# Mutations in an antibody Fv against a bacterial anti-sigma factor antagonist

Target, a bacterial anti-sigma factor antagonist: MEIISSQFKHCDVVKVVGRLDSSTAPALIDQLNKITDENRYKIVMDFSELTFISSAGLRVLISTLKNCKRYNRGELVLASLAPNILSVFDLAGFTVIFKIYPDVLTAVGAF

Starting Fv, numbered sequentially along each chain: VH: EVQLVESGGGLVQPGGSLRLSCAASGFTISEYIMHWVRQAPGKGLEWVGWIFPEADLTDYADSVKGRFTISADTSKNTAYLQMNSLRAEDTAVYYCARAKGGFDYWGQGTLVTVSS VL: DIQMTQSPSSLSASVGDRVTITCRASQDIPDVLAWYQQKPGKAPKLLIYSAGKLQSGVPSRFSGSGSGTDFTLTISSLQPEDFATYYCQQNHSAHLTFGQGTKVEIK

Structure prediction before any mutation:
């Protein structure tokens, strides 16, 4: 798994390449915490090269979303989900709690 | 074995309040997004709102926002719909449903009638 | 909010007929669409989720297709027990919406 983080004027974009599972989730938690520990709470997850997500990965996203939404200070949004990744969120019923955009540019523009 | 049972419906005057319950068995509601859906007599289905108890998140349809509140008591495995400032157009059968790839389980519904 | 428009609003068909119901979303919802059957006096029943995945226990004569904005529910050979109202539903956005329903009457 590779994580590529970019800071933009109004948000951070975090790209995840490969698999997000129980063995790789801690690295993502660390990266997301670095952003939120600097009081930045507007995050776009770029999933254009995400190939797999497990329940451990979903929990990282839910925990970070909750942190970002506290006190109305931000949000974690998702972008560029492949059909197999979107189906994981759909099966879990989580498409309603995450804003999902077709691409990163659209997601960044919504902040 | 999954079962949802709504209760608390009845006749209420406009401006009144009513609290509905959705008792769940066969699964732990804190792990799922739970939805309320209503259906006016002879009409279609209308989504009311949802709660995800694990993350303390809710959302509501614009038609009920500010008047209705969804909550959960995870120790009782029960979701609630508090309805305030009721109007005639709120008259409907109210269902609760579990989200898993769609709404895979629904309760039987409870009727709320708002009339003078 | 995303509007869901079903067609037709009602239809009459004979046992054995192939029935097609369409649902159109006002904006792109990839394949995050469900179909429900509701009989009078009963709660809705999930038939199809993710546009084309058959829910457990649902007869194979039901099928769904489509992505983006245009979706179809097909009953390949209508049975007497299929007399019901059918609803599509998007759950891609936080404010979920249903189509207005399609009533199927056995002629």
């Amino acid at each position: 798994m590779e994580i590529i983080s970019s800071q933009f004027k109004h948000c951070d974009v975090v790209k995840v390449v490969g698999r997000l599972d129980s063995s790789t989730a801690p690295a993502l938690i660390d990266q997301l915490n670095k952003i939120t520990d600097e009081n930045r709470y507007k995050i776009v997850m770029d999933f254009s090269e995400l190939t797999f997500i497990s329940s451990a990965g979903l929990r990282v996203l839910i925990s970070t979303l909750k942190n970002c939404k506290r006190y109305n200070r931000g949000e974690l949004v998702l972008a560029s989900l492949a059909p197999n990744i979107l189906s994981v969120f759909d099966l879990a019923g989580f498409t309603v709690i995450f804003k999902i955009y077709p691409d990163v540019l659209t997601a960044v523009g919504a902040f | 074995e999954v079962q949802l049972v709504e209760s608390g419906g009845g006749l209420v005057q406009p401006g009144g309040s009513l609290r509905l319950s959705c008792a769940a068995s066969g699964f732990t509601i804190s792990e799922y997004i739970m939805h309320w859906v209503r259906q006016a007599p002879g009409k279609g289905l209308e989504w009311v709102g949802w709660i995800f108890p694990e993350a303390d998140l809710t959302d509501y349809a614009d038609s009920v926002k500010g008047r209705f509140t969804i909550s959960a008591d995870t120790s009782k495995n029960t979701a609630y719909l508090q309805m305030n400032s009721l109007r005639a157009e709120d008259t409907a059968v109210y269902y609760c449903a579990r989200a898993k790839g769609g709404f895979d389980y629904w309760g039987q519904g409870t009727l709320v009638t708002v009339s003078s | 909010d995303i509007q869901m428009t079903q067609s037709p609003s009602s239809l009459s068909a004979s046992v054995g007929d192939r029935v097609t119901i369409t649902c159109r979303a006002s904006q792109d919802i990839p394949d995050v669409l469900a179909w429900y059957q509701q009989k009078p006096g009963k709660a809705p029943k999930l038939l199809i989720y993710s546009a084309g995945k058959l829910q457990s226990g649902v007869p194979s004569r039901f099928s769904g297709s489509g992505s983006g904005t245009d979706f179809t529910l097909t009953i390949s050979s209508l049975q007497p027990e299929d007399f019901a109202t059918y609803y599509c539903q998007q759950n891609h956005s936080a404010h979920l919406t249903f189509g207005q329903g399609t009533k199927v009457e056995i002629k």

All structures and effects on binding described here came from computational prediction, and none was measured in a laboratory.

## Histidine in place of VH Phe52, threonine in place of VL Asn91 and proline in place of VL Ala94

The candidate with these three mutations was expected to bind more weakly than the starting Fv, which remained the template. VH His52 kept the phenylalanine's contacts with target Phe94 and Ile97 but lost Ile62. VL Thr91 preserved a backbone hydrogen bond to target Thr95, and VL Pro94 lay against target Lys99, whereas alanine had grazed Val96. The VH Ala55 backbone gained a hydrogen bond to target Lys66. Reduced hydrophobic packing may have been the cost, although no single mutation could be blamed.

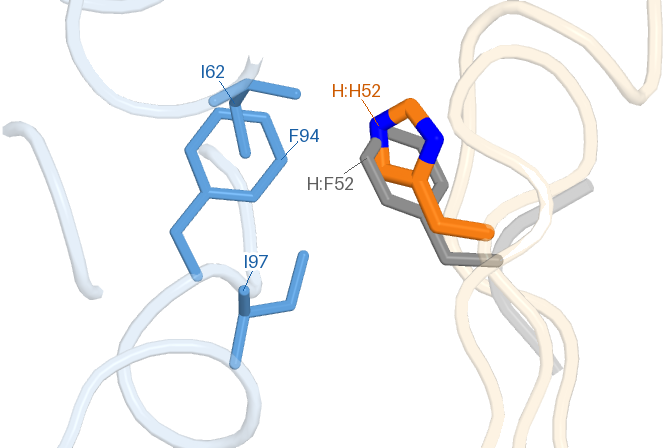
Histidine in place of VH Phe52, with the old side chain in gray, the new one in orange, and target Ile62, Phe94 and Ile97 in blue. In every panel, a dashed line is a polar contact in that particular model; the text goes by what most predictions agree on, which may be fewer bonds.

## Serine in place of VH Ala55

Predicted binding of the VH Ser55 candidate was on par with that of the template, which was retained. Alanine had only brushed target Ile62 and Lys66. Serine formed a backbone hydrogen bond to that lysine, and VH Leu57 also settled against it. Contacts with this flexible side chain apparently added little.

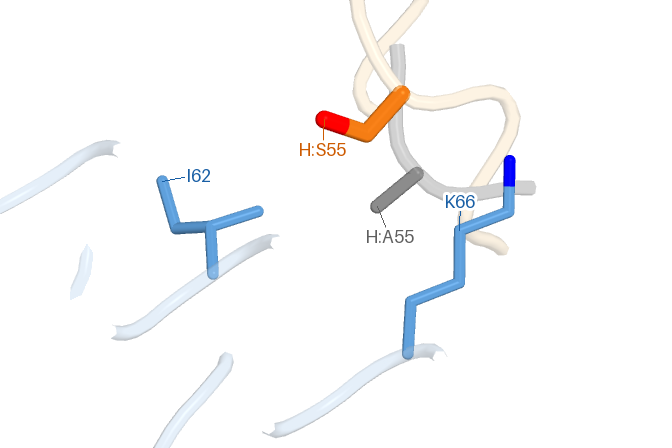
Serine in place of VH Ala55, with target Ile62 and Lys66.

## Leucine in place of VL Asn91

The modelled complex with VL Leu91 held together less tightly than that of the template, and the mutation was dropped. Both residues made the same backbone hydrogen bond to target Thr95, so the contacts did not explain the loss. A nonpolar side chain may have been poorly suited to the neighbourhood of target Asp90.

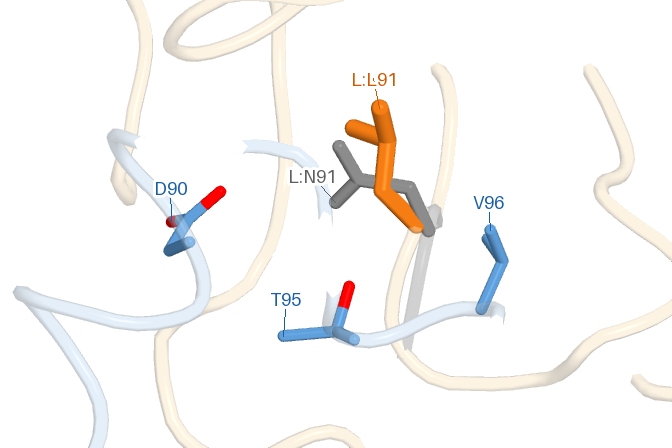
Leucine in place of VL Asn91, with target Asp90, Thr95 and Val96.

## Phenylalanine in place of VL Ala94

The VL Phe94 candidate was expected to bind far more weakly than the template and was discarded. Alanine had made marginal contact with target Val96, while the mutant could not be placed reliably on the target. The ring may have been too bulky for this site, but there were no dependable contacts to confirm that.

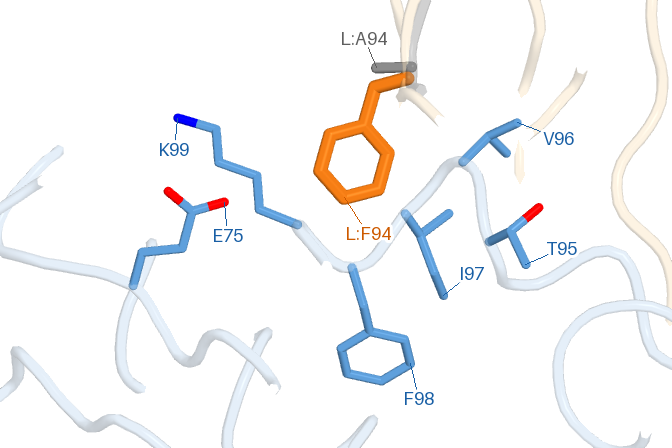
Phenylalanine in place of VL Ala94, superimposed on the template's pose, with target residues including Thr95, Val96 and Lys99.

## Aspartate in place of VH Trp50

Computed binding of the VH Asp50 candidate fell far below that of the template, so tryptophan was kept. The indole had rested on target Val96 and Ile97, and with aspartate no trustworthy arrangement of the complex emerged. A short, charged side chain presumably could not cover these hydrophobic residues and would have been costly to bury.

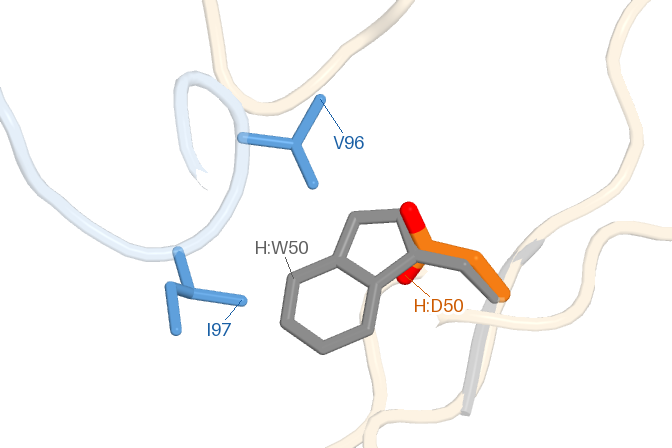
Aspartate in place of VH Trp50, superimposed on the template's pose, with target Val96 and Ile97.

## Glutamine in place of VH Phe52

The complex with VH Gln52 was predicted to be much weaker than that of the template, and the mutation was rejected. Glutamine still reached target Ile62 and Ile97 but no longer met Phe94. Elsewhere, VH Glu31 gained a salt bridge with target Arg59, VH Glu54 met target Ile62, and VL Asp31 no longer sat close to target Asp90. However, VH Ile33 lost target Val96, and VL Val32 lost target Leu86. The improved charge pairing seemingly could not make up for the lost hydrophobic packing.

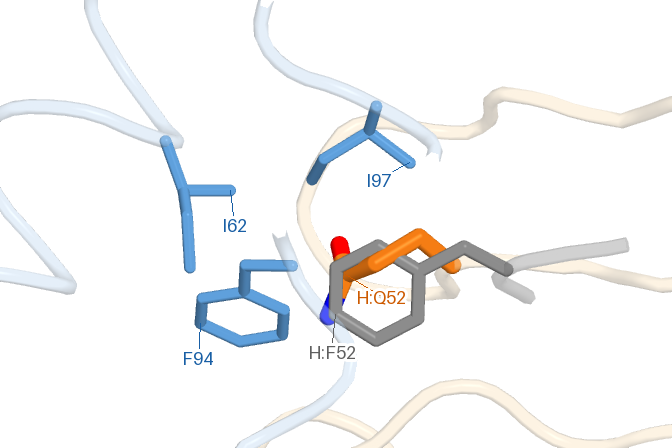
Glutamine in place of VH Phe52, with target Ile62, Phe94 and Ile97.

## Proline in place of VL Asp31

The VL Pro31 candidate was expected to bind about as tightly as the template and was not adopted. Aspartate had placed a negative charge near target Asp90, whereas proline merely skimmed target Leu86. Target Asp90 gained packing from VL Val32 and a backbone hydrogen bond from VL Ser50, and VL Tyr49 reached target Leu91. The repulsion may have been mild, or its removal offset by another cost.

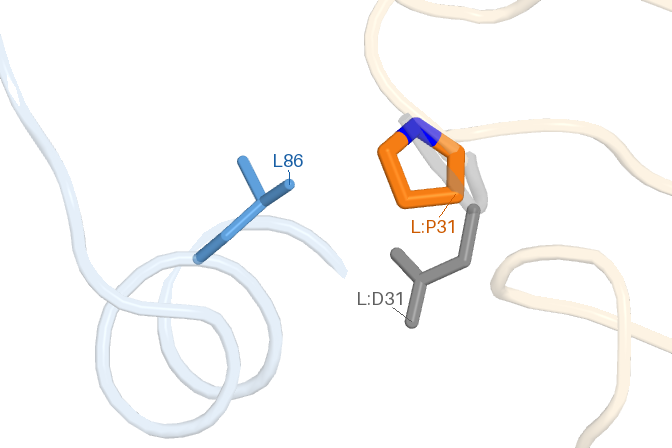
Proline in place of VL Asp31, with target Leu86.

## Arginine in place of VL Pro30

Predicted binding was stronger for the VL Arg30 candidate, which became the new template. Like proline, arginine lay against target Leu86, but it also donated a hydrogen bond to the backbone of target Leu81, in a loop. VL Asn91 gained a hydrogen bond to target Asp90 as well. Arginine probably suited the site because its aliphatic stem preserved the packing while its polar tip reached a new partner.

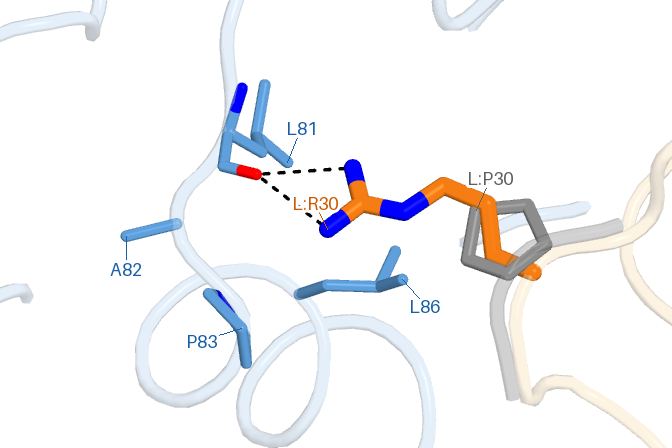
Arginine in place of VL Pro30, with target Leu81, Ala82, Pro83 and Leu86.

## Phenylalanine in place of VL His92

The modelled complex with VL Phe92 was tighter than that of the template, and the mutation was carried forward alongside VL Arg30. Histidine had scarcely reached target Thr95 and Ile100, whereas phenylalanine packed against the isoleucine. The larger, nonpolar ring was likely a better match for that aliphatic side chain.

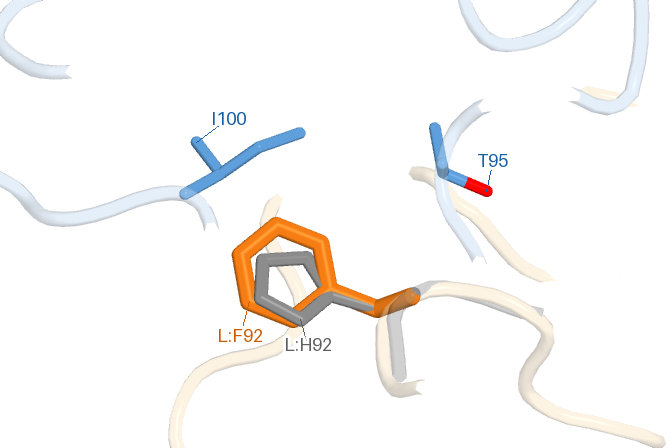
Phenylalanine in place of VL His92, with target Thr95 and Ile100.

## Histidine in place of VH Gly102

The VH His102 candidate was expected to bind more weakly than the template and was set aside. Glycine had been in slight contact with target Asp90, and histidine found no consistent partner. VL Val32 shifted from target Thr95 to Asp90, VL Asn91 lost its hydrogen bond to that aspartate, and VH Ile33 lost target Val96. The added bulk appeared to disturb the interface without contributing to it.

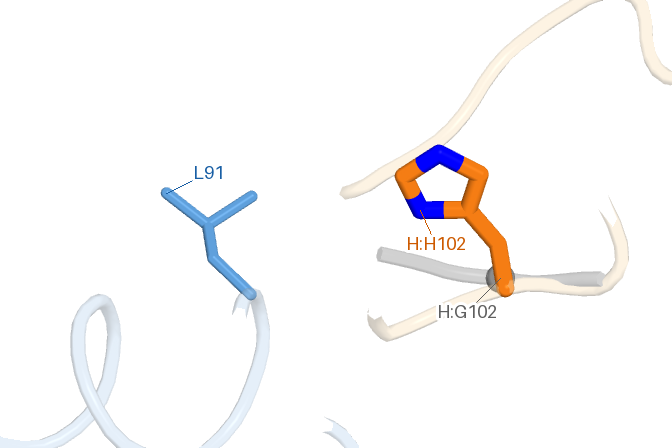
Histidine in place of VH Gly102, with target Leu91.

## Alanine in place of VL Ser50

Computed binding of the VL Ala50 candidate roughly matched that of the template, which stayed unchanged. The serine's hydrogen bond to target Asp90 gave way to a glancing contact, and VH Ile33 lost its packing against target Ile97. The hydrogen bond was probably worth little, as is common where water can substitute.

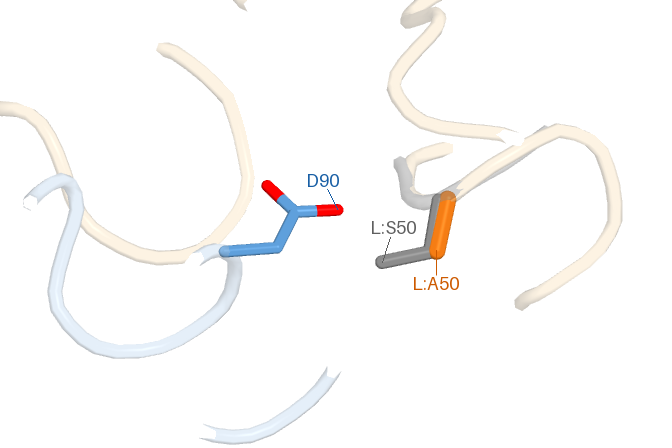
Alanine in place of VL Ser50, with target Asp90.

## Glutamine in place of VL Ser50

The complex with VL Gln50 was predicted to be about as tight as that of the template, so serine again remained. The longer side chain hydrogen-bonded to target Ser87 instead of Asp90 and lay across Asp90 and Leu91. VL Val32 exchanged target Thr95 for Asp90. Together with the alanine result, this suggested a tolerant position.

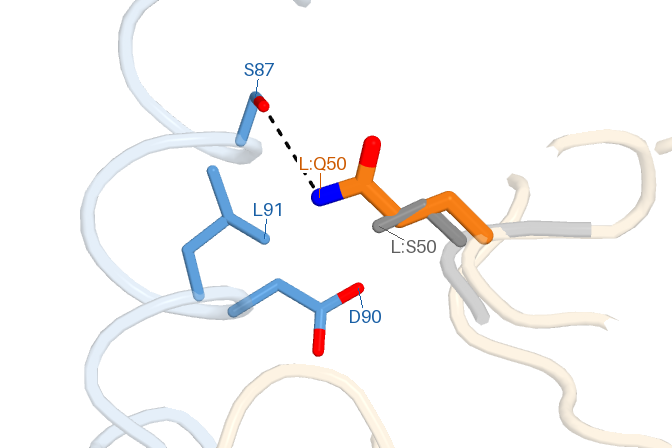
Glutamine in place of VL Ser50, with target Ser87, Asp90 and Leu91.

## Arginine in place of VH Gly102

The VH Arg102 candidate was expected to bind much more weakly than the template and was discarded. Although glycine had bordered target Asp90, arginine formed no salt bridge there and only grazed target Leu91. The backbone hydrogen bond between VH Gly101 and target Leu91 disappeared, as did the bond from VL Asn91 to target Asp90. VL Val32 again moved from target Thr95 to Asp90. As with histidine, the loop seemed to need the small size or backbone freedom of glycine.

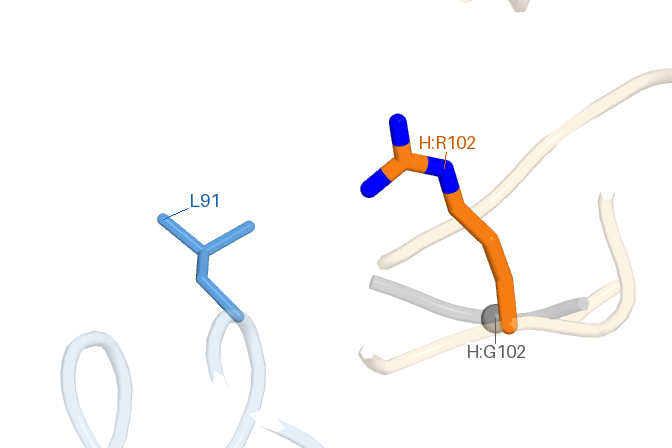
Arginine in place of VH Gly102, with target Leu91.

## Threonine in place of VH Ile33, phenylalanine in place of VH Lys100 and serine in place of VL Ala94

Predicted binding of this candidate exceeded that of the template, and all three mutations were adopted. VH Thr33 kept the isoleucine's contacts with target Phe94 and Ile97, gave up Val96, and added a hydrogen bond to the backbone of target Gly93. VH Phe100 packed against target Leu91 and VL Ser94 against target Val96, where their predecessors had hardly made contact.

The VH Ala55 backbone also bonded to target Lys66, while target Asp90 gained packing from VL Val32 and lost its backbone hydrogen bond with VH Gly101. Better coverage of hydrophobic residues and the threonine's hydrogen bond plausibly helped, but the individual contributions were not separated.

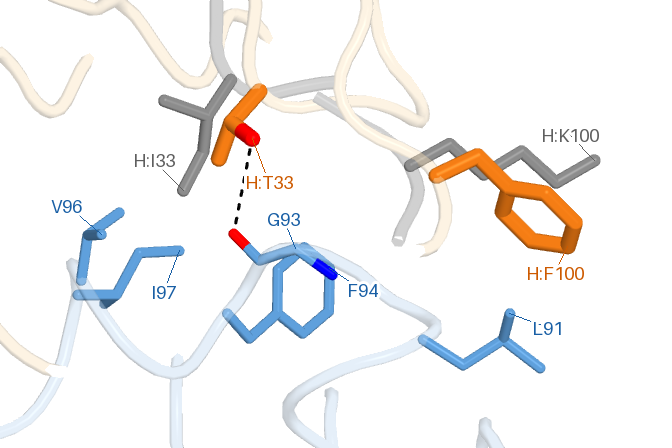
Threonine in place of VH Ile33 and phenylalanine in place of VH Lys100, with target Leu91, Gly93, Phe94, Val96 and Ile97.

## Proline in place of VH Thr33, leucine in place of VH Glu54 and histidine in place of VL Asn91

The modelled complex with these three mutations was about as tight as that of the template, and none was kept. VH Pro33 rested on target Gly93 and Phe94, without the threonine's hydrogen bond or its contact with target Ile97. VH Leu54 brushed target Lys66, whereas glutamate had brushed Arg59. VL His91 preserved both hydrogen bonds, to target Asp90 and Thr95. VH Leu57 gained target Leu65, but VH Ala55 lost its bond to target Lys66, and VL Ser94 and VL Leu96 both lost target Val96. Gains and losses may have cancelled.

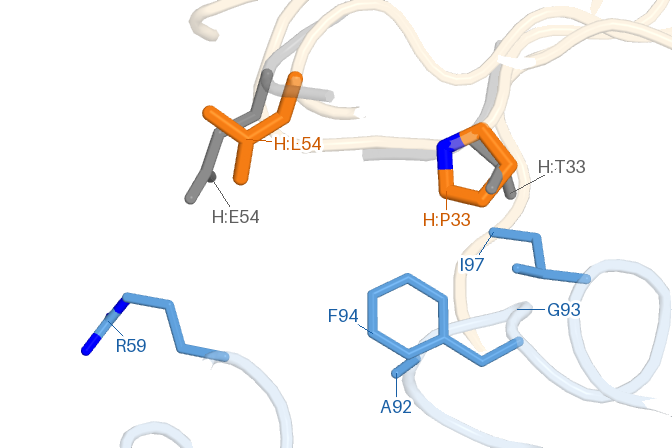
Proline in place of VH Thr33 and leucine in place of VH Glu54, with target Arg59, Ala92, Gly93, Phe94 and Ile97.

## The final design and the target's preferences

The best design carried VH Thr33 and Phe100 together with VL Arg30, Phe92 and Ser94, and it was predicted to bind far more tightly than the starting Fv.

Final sequence: VH: EVQLVESGGGLVQPGGSLRLSCAASGFTISEYTMHWVRQAPGKGLEWVGWIFPEADLTDYADSVKGRFTISADTSKNTAYLQMNSLRAEDTAVYYCARAFGGFDYWGQGTLVTVSS VL: DIQMTQSPSSLSASVGDRVTITCRASQDIRDVLAWYQQKPGKAPKLLIYSAGKLQSGVPSRFSGSGSGTDFTLTISSLQPEDFATYYCQQNFSSHLTFGQGTKVEIK

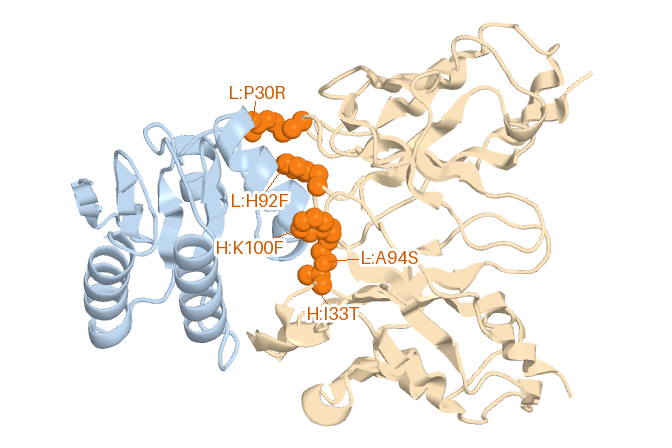
The whole final complex, with the target in pale blue, the Fv in pale orange, and side chains that differ from the start as orange spheres.

The predictions favored large aromatic residues at VH 50 and VH 52, covering the hydrophobic helical surface formed by target Ile62, Phe94, Val96 and Ile97. They also favored a nonpolar ring at VL 92, against target Ile100, and a long hydrogen-bond donor at VL 30, spanning target Leu86 and the Leu81 backbone. Small hydroxyl-bearing residues at VH 33 and VL 94 and an aromatic at VH 100 were favored as a set. Glycine was preferred at VH 102, next to the backbone bond between VH Gly101 and target Leu91, and VL 91 appeared to suit a polar side chain able to reach target Asp90.

The predictions argued against aspartate at VH 50, polar replacements at VH 52, leucine at VL 91, and bulky residues at VH 102 or VL 94. Adjusting polar contacts at VH 55, VL 31 or VL 50 left computed binding about the same.